Designing a minibinder for RsfS

A tryptophan sits on one strand of the ribosomal silencing factor RsfS from Tissierellia, beside a hydrophobic patch bordered by polar residues. A 68-residue helical minibinder is modelled across this surface.

Target: MANLQEQIQAITQACQDKKASDIDVLPVGKMTSLTEYFVLASGNSTAQVDAIADAVIEKMEDLGIEPSHRQGQREARWIVLDFGDVIVHIFHREERDYYGLERLWKKDREEDHEED

Starting binder: SSELKREIIILRLLTNHFIIKGIKDPKEIEKLIKQLKKLMKELEKEGGEEEVPIVKELIAKLEDLMNQ

A model of the two together, with the target as the first chain:
Amino acid sequence: MANLQEQIQAITQACQDKKASDIDVLPVGKMTSLTEYFVLASGNSTAQVDAIADAVIEKMEDLGIEPSHRQGQREARWIVLDFGDVIVHIFHREERDYYGLERLWKKDREEDHEED
Amino acid sequence: SSELKREIIILRLLTNHFIIKGIKDPKEIEKLIKQLKKLMKELEKEGGEEEVPIVKELIAKLEDLMNQ
């Protein structure tokens, strides 16, 4: 059985293989009992979002792990893959902007540079 | 702070996950609401008031989910 670090490595590698952008691994186990980590990734088109999701599923199947829930695949704007200890969120770039994720990262960087 | 901003992101995604999966476990929802209320107070103290409306929306969504 693949351990949690092996699972995350397989997921991020699958995302990288499909040229996903903004790959983030977020530890969430202290905030919820649902899962230990979120993995976030983005694609620039619905076709790329679908391809990233399929690659993640294939890599995890190689480890003997199937998602217990797969949401949003048909629309490919926001896909959620629930593997138990890891939940993968794959966004179309426009949907990721809606959640303000890129803006939050940019503001922190600018504040750090100004204070230095 | 960047820690509070990361917490906003995580709690947004957790809330949306509960909504998408239809998780109605009152203990898990109440735990999330408590975390969101604590985050809101920290944002108000640290000058993050621009983020408070986002947190209020998440709390409302979870309260609606719990009442279904």

Every structure and binding change here comes from a computer model's assessment of predicted interfaces, not from measurement. Each candidate is compared with its parent, the best design so far. Mutations are always in the binder, and three-letter names belong to the target unless marked as the binder's.

1. What comes of changing isoleucine 20 to arginine and glutamine 35 to asparagine? The isoleucine, in the first helix, rests on Gln71, and the glutamine, in the second, lies against Met31 and hydrogen-bonds to its backbone. The pair is predicted to improve binding and becomes the parent. Both new residues make only faint contacts, but the binder's Glu28 gains a hydrogen bond to Ser33's backbone and its Lys31 meets Met31, so the benefit may be indirect.

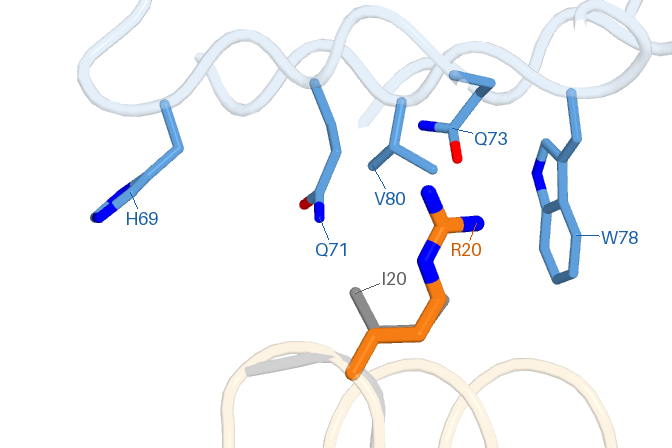
Isoleucine 20 to arginine near Gln71, Trp78 and Val80, with the old side chain gray, the new one orange and target residues blue. In every panel, a dashed line is a polar contact in that particular model; the description keeps to bonds found in a majority of the models.

2. How does the binder take leucine 14 to alanine, arginine 20 to tyrosine, glutamate 28 to histidine and leucine 32 to alanine? Leucine 14 contacts Met31, Thr32 and Phe38, the glutamate hydrogen-bonds to Thr32 and Ser33, and the other two only graze the target. Predicted binding is greatly diminished. No reliable pose emerges; lost hydrophobic bulk and hydrogen bonds are plausible causes, though the mutations cannot be separated.

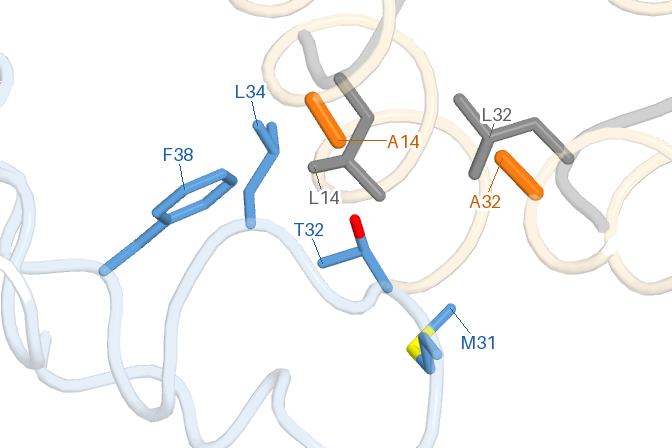
Leucine 14 to alanine and leucine 32 to alanine, with Met31, Thr32, Leu34 and Phe38.

3. What about lysine 5 to leucine with arginine 20 to alanine? The lysine leans on Leu104, while the arginine brushes Gln71, Trp78 and Val80. Predicted binding is about the same, and the parent stays. Leucine keeps the Leu104 contact and alanine just reaches Gln71, suggesting that neither positive charge matters much here.

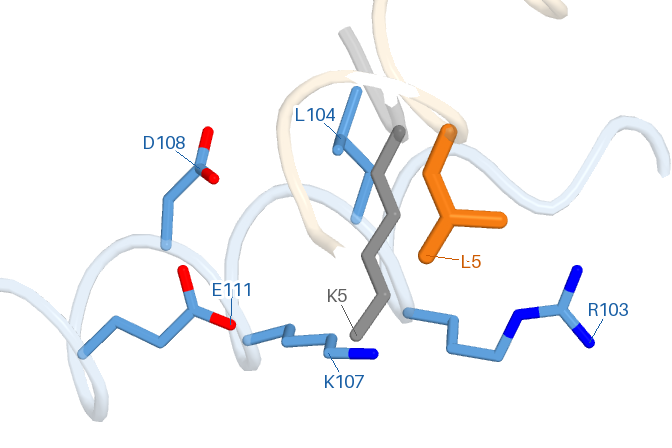
Lysine 5 to leucine, near Arg103, Leu104 and Lys107.

4. Now take serine 2 to aspartate and leucine 14 to isoleucine: what follows? The serine skims Asp108, and the leucine sits against Met31, Thr32 and Phe38. This candidate is predicted to impair binding. Aspartate has no lasting contact. Isoleucine keeps the leucine's partners, but other binder residues lose contacts with Met31, Thr32 and Leu34, perhaps because its branch near the backbone seats the helix differently.

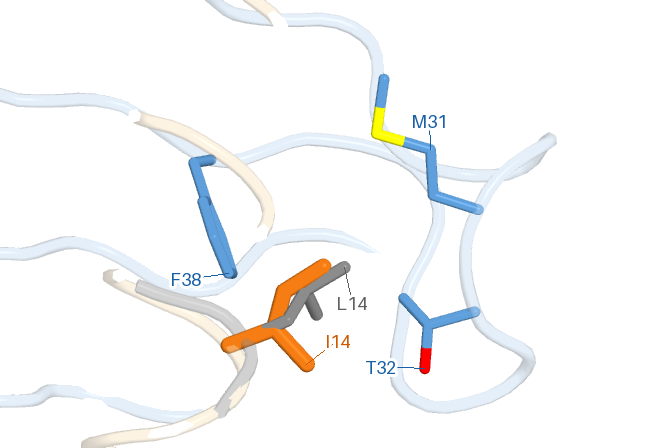
Leucine 14 to isoleucine, beside Met31, Thr32 and Phe38.

5. Where do asparagine 16 to alanine and lysine 21 to arginine lead? The asparagine hardly reaches Trp78, and the lysine forms a salt bridge with Asp82. Together they are predicted to boost binding, and both carry forward. Alanine nestles against Trp78 and Tyr99, arginine keeps the bridge and adds His69, and the binder's Arg20 now hydrogen-bonds to Trp78's backbone. A small nonpolar residue may let the helix settle closer to the rings.

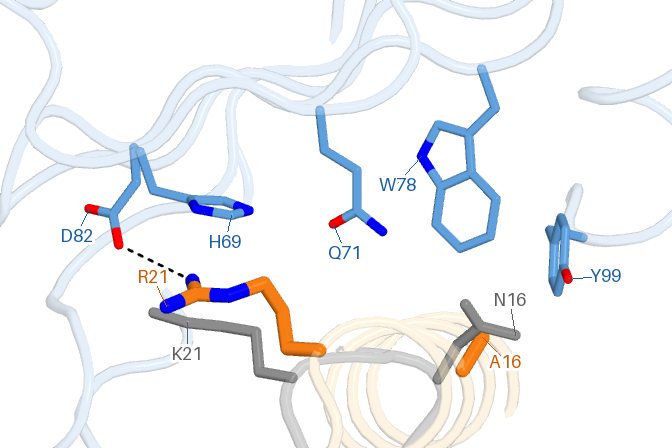
Asparagine 16 to alanine and lysine 21 to arginine, with His69, Trp78, Asp82 and Tyr99.

6. What is the effect of isoleucine 9 to leucine and glutamate 57 to lysine? The isoleucine touches Leu101; the glutamate, in the third helix, has no regular partner. Binding is predicted to improve, making this the parent. The pose shifts, leucine meets Leu26, and the binder's Arg6 forms a salt bridge with Asp24. The new lysine lies near the like-charged Arg109, so the reseating seems the likelier explanation.

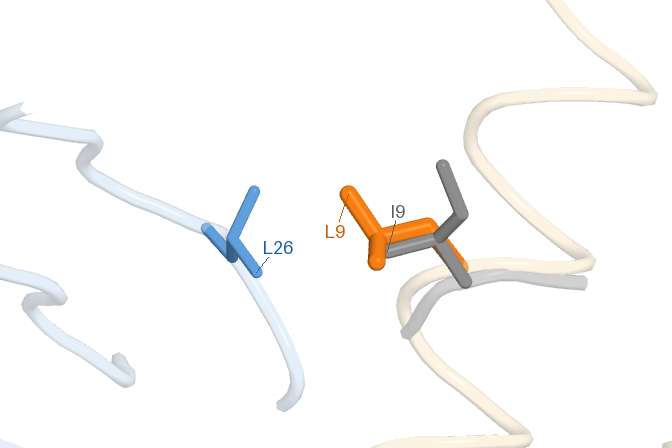
Isoleucine 9 to leucine beside Leu26, with the old binder laid onto the new pose.

7. Suppose we change isoleucine 10 to valine and leucine 14 to arginine: what then? The isoleucine covers Leu26, Val28 and Met31, and the leucine covers Met31, Thr32 and Phe38. The pair is predicted to impair binding severely. The binder finds no dependable pose. Valine offers less surface, and arginine would bring a charge into a largely oily patch, probably the greater cost.

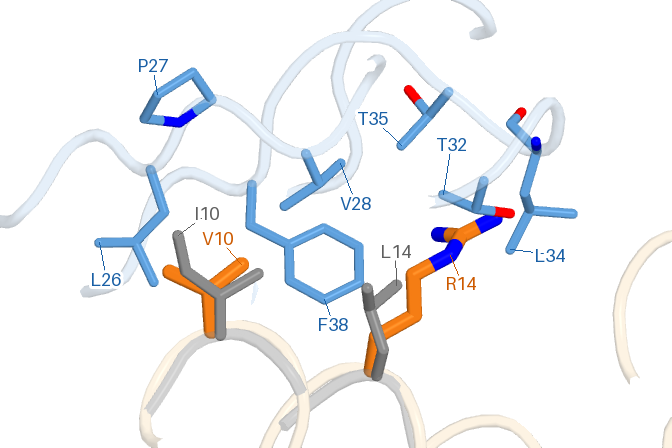
Isoleucine 10 to valine and leucine 14 to arginine near Leu26, Val28 and Phe38, with the variant laid onto the earlier pose.

8. How do arginine 6 to glutamate and arginine 12 to methionine fare? Arginine 6 pairs with Asp24 and hydrogen-bonds to Val25's backbone, while arginine 12 lies along Leu101. They are predicted to diminish binding. The pose moves, glutamate rests on Leu26, methionine meets Tyr98, and the binder's His17 leaves Phe38. Lost polar bonds or the displacement could be responsible.

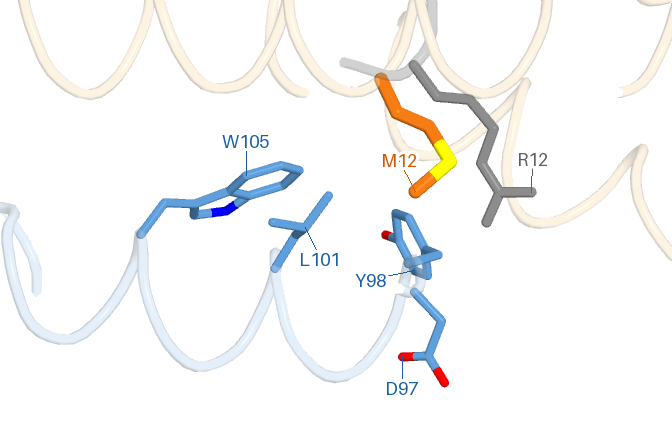
Arginine 12 to methionine, with Tyr98, Leu101 and Trp105.

9. What results from leucine 13 to isoleucine, histidine 17 to tyrosine, leucine 58 to asparagine and lysine 61 to arginine? Leucine 13 contacts Phe38 and Leu40, and the histidine Phe38, Ile87 and His89. In the third helix, leucine 58 grazes Trp105 and the lysine has no stable contact. The set is predicted to boost binding, and all four are kept. Isoleucine adds Phe91 and Leu101, tyrosine adds Val80, and the other two stay clear of the target. Fuller coverage of the hydrophobic strands probably outweighs the loss of the Asp24 salt bridge.

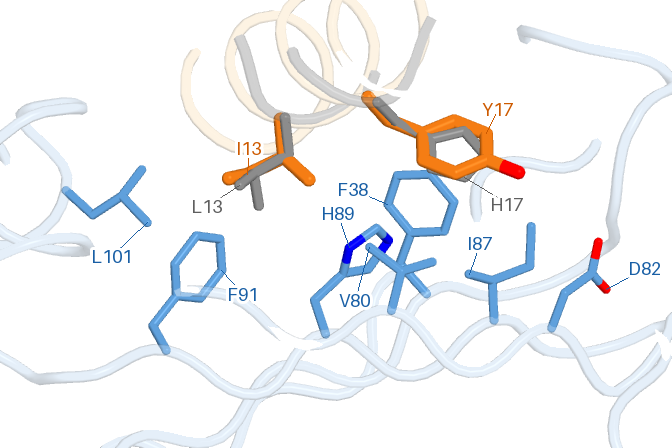
Leucine 13 to isoleucine and histidine 17 to tyrosine near Phe38, Val80, Ile87 and Phe91, with the old binder laid onto the new pose.

10. What do arginine 6 to glutamate and arginine 12 to methionine do in this parent? Here the arginines hydrogen-bond to the backbones of Val25 and Gly100, respectively. The pair is again predicted to impair binding. Glutamate touches Leu26 and methionine Leu101, both hydrogen bonds vanish, and the binder's Tyr17 loses Phe38. Since this parent already lacks the Asp24 bridge, losing it cannot be the whole explanation.

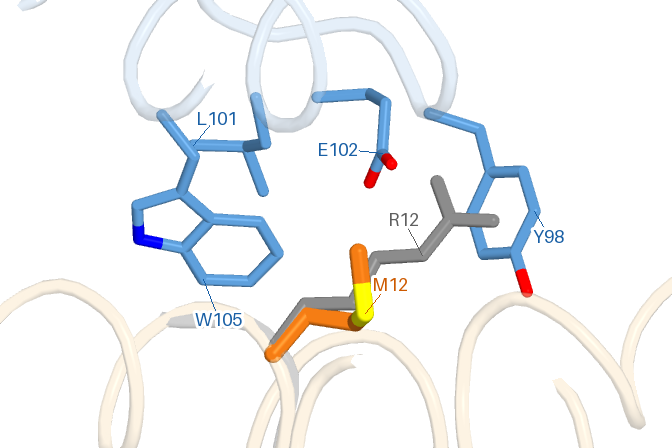
Arginine 12 to methionine near Tyr98, Leu101 and Trp105, with the old binder laid onto the new pose.

11. And if arginine 6 to glutamate comes with leucine 36 to alanine? The arginine bonds to Val25's backbone, while the leucine, in the second helix, makes no consistent target contact. This combination is predicted to improve binding and becomes the parent. Glutamate only skims Leu26, Pro27 and Lys30, and alanine stays out of contact, but the binder's Ile10 gains Pro27 and Val28 and its Lys5 gains Trp105. By inference, methionine 12 was the likelier liability in candidates 8 and 10.

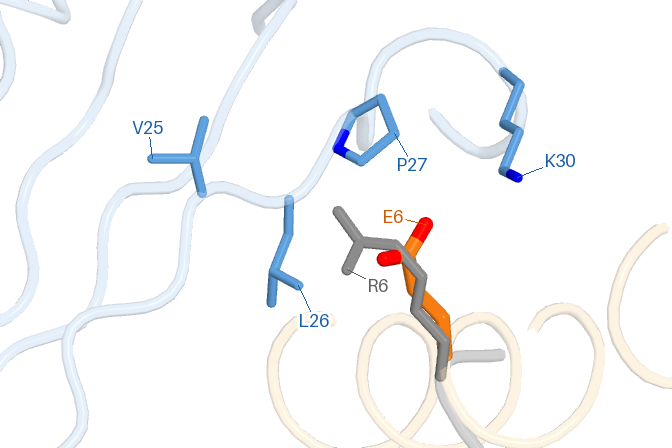
Arginine 6 to glutamate, beside Val25, Leu26, Pro27 and Lys30.

12. What happens with glutamate 7 to alanine and arginine 20 to leucine? The glutamate forms a salt bridge with Lys30 and touches Met31; the arginine lies against Gln71 and Trp78, bonding to the latter's backbone. Predicted binding is essentially unchanged, so the parent stands. Alanine just brushes Met31, and leucine retains both neighbors without the hydrogen bond. These polar links seem dispensable, perhaps because water competes for them.

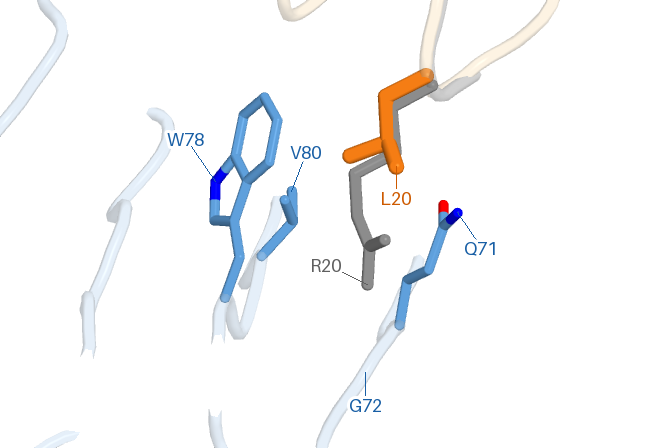
Arginine 20 to leucine, with Gln71, Trp78 and Val80.

13. What follows leucine 14 to glutamate and phenylalanine 18 to glutamine? The leucine now contacts Val28, Thr32 and Phe38, and the phenylalanine leans on Leu34. The candidate is predicted to diminish binding sharply. In a shifted pose, glutamate keeps Thr32 and Phe38 but loses Val28, while glutamine scarcely meets Leu34. Polar groups probably pay to shed water here and find little in return.

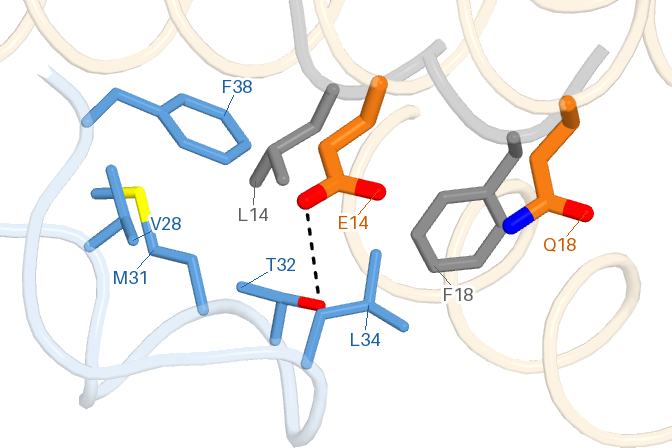
Leucine 14 to glutamate and phenylalanine 18 to glutamine, with Val28, Thr32, Leu34 and Phe38.

14. How does the interface respond to glutamate 7 to phenylalanine and phenylalanine 18 to glutamate? The original glutamate engages Lys30 and Met31, and the original phenylalanine Leu34. The exchange is predicted to impair binding greatly. The new ring touches Met31, the new glutamate nearly loses Leu34, and other binder residues let go of Val28, Ile87 and His69. Uncovering Leu34 is a plausible cause, though bulk at position 7 may contribute.

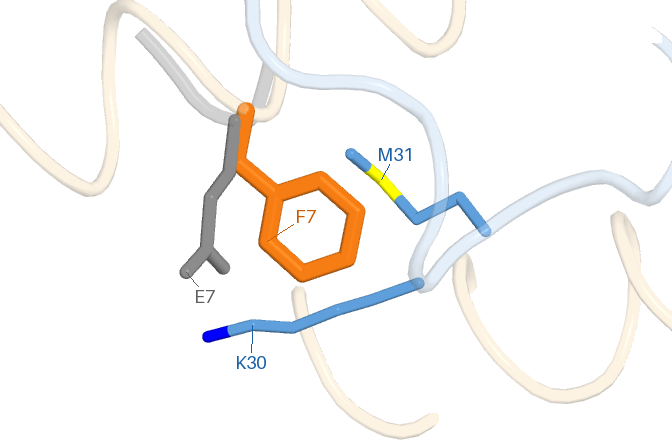
Glutamate 7 to phenylalanine, beside Lys30 and Met31.

15. What of glutamate 7 to tyrosine with arginine 20 to alanine? The glutamate's partners are Lys30 and Met31, and the arginine's are Gln71 and Trp78. Binding is predicted to diminish steeply. No trustworthy pose remains to explain why. Alanine 20 was tolerated in candidate 3, which casts suspicion on the tyrosine, although the arginine has gained contacts since then.

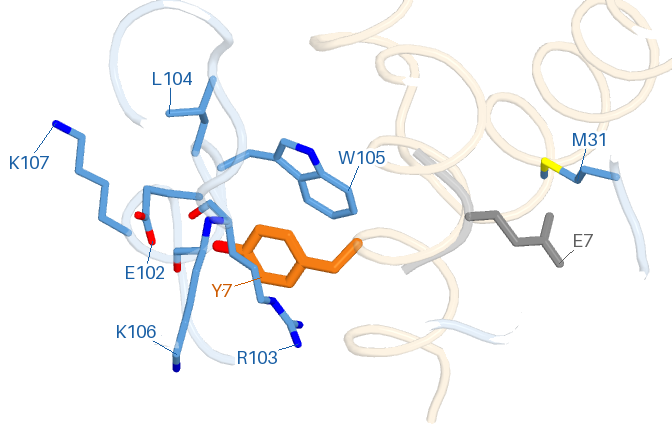
Glutamate 7 to tyrosine with Met31, Leu104 and Trp105, the variant laid onto the earlier pose.

16. Where do arginine 21 to serine and lysine 31 to leucine leave us? The arginine touches His69 and pairs with Asp82, while the lysine, in the second helix, touches Thr32 and hydrogen-bonds to Ser33. Predicted binding holds roughly level, and neither mutation is kept. Serine hydrogen-bonds to Gln71 and leucine retains Thr32, so new contacts may offset the lost ones.

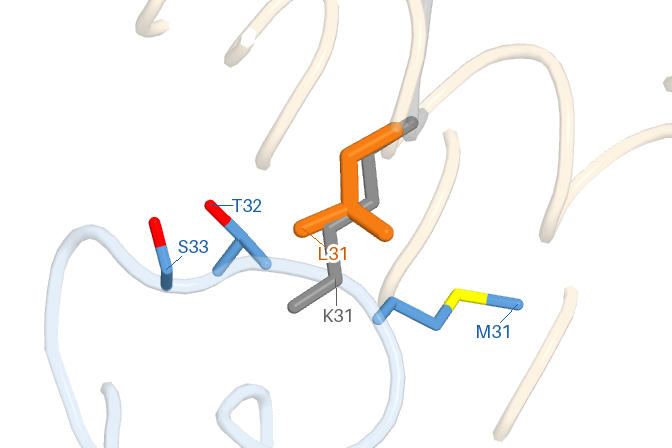
Lysine 31 to leucine, next to Met31, Thr32 and Ser33.

17. What do we get from serine 2 to histidine, glutamate 7 to proline, leucine 11 to methionine and alanine 16 to aspartate? The serine grazes Arg103 and the leucine Met31; the glutamate engages Lys30 and Met31, and the alanine Trp78 and Tyr99. The group is predicted to impair binding. Histidine drifts out of contact, proline only brushes Met31, methionine settles against it, and aspartate keeps Trp78 while hydrogen-bonding to Tyr99. The binder's Arg12 loses Gly100. Proline may distort the helix, or aspartate may sit poorly by the rings.

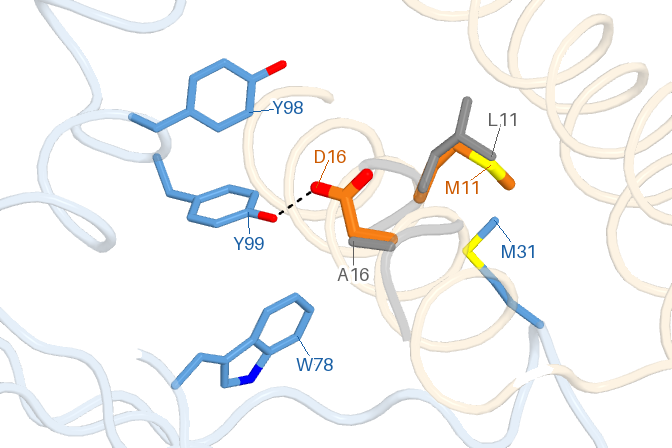
Leucine 11 to methionine and alanine 16 to aspartate, with Met31, Trp78 and Tyr99.

18. What about glutamate 7 to aspartate and leucine 32 to methionine? Both original residues touch Met31, and the glutamate also pairs with Lys30. Predicted binding shows no real change, and the parent is retained. Aspartate preserves both interactions, while methionine's hold on Met31 is faint. The shorter acid apparently does the same job.

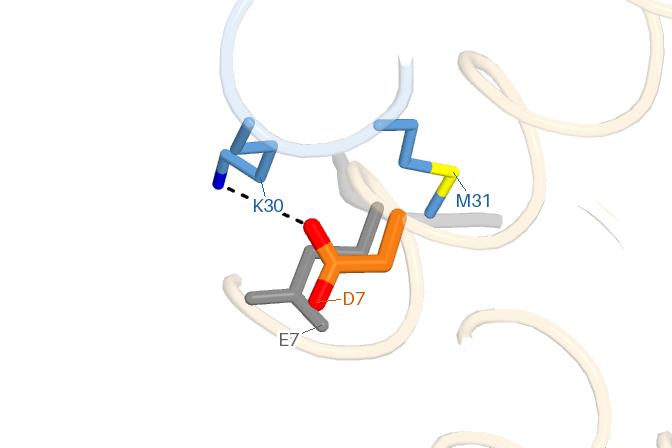
Glutamate 7 to aspartate, beside Lys30 and Met31.

The best design overall is candidate 11, which accumulates the mutations of candidates 1, 5, 6, 9 and 11. Its modelled interface is confident, and it is predicted to bind far better than the starting binder.

Final binder: SSELKEEILILRILTAYFIRRGIKDPKEIEKLIKNAKKLMKELEKEGGEEEVPIVKKNIARLEDLMNQ

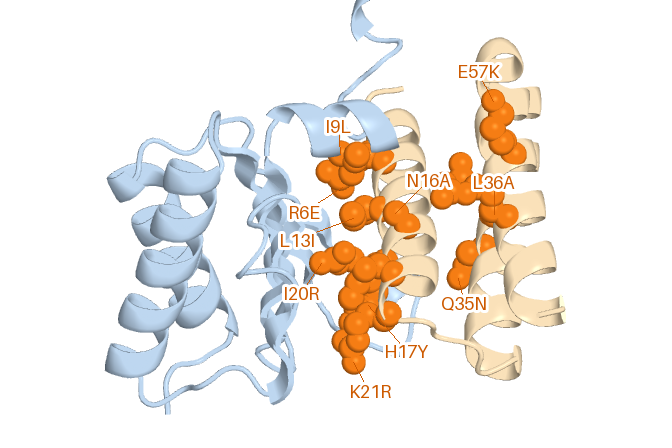
The final complex, with the target pale blue, the binder pale orange and side chains that differ from the start as orange spheres.

What does this target want? The predictions favor a first helix with a continuous hydrophobic face. The binder's Leu9, Ile10, Ile13 and Leu14 cover the patch around Leu26, Val28, Phe38 and Leu101, its Tyr17 lies over Phe38, Ile87 and His89, and its Phe18 shields Leu34. They also favor a small nonpolar residue at position 16 against Trp78 and Tyr99, an arginine at 12 reaching Gly100's backbone, and a glutamate at 28 bonding to Thr32 and Ser33. Positions 20, 21 and 31 appear more forgiving, and 7 accepts alanine or either acid.

The predictions discourage shrinking or charging position 14, making 18 polar, putting methionine at 12, and placing an aromatic ring or proline at 7. Because every candidate combines mutations, each of these preferences is an inference.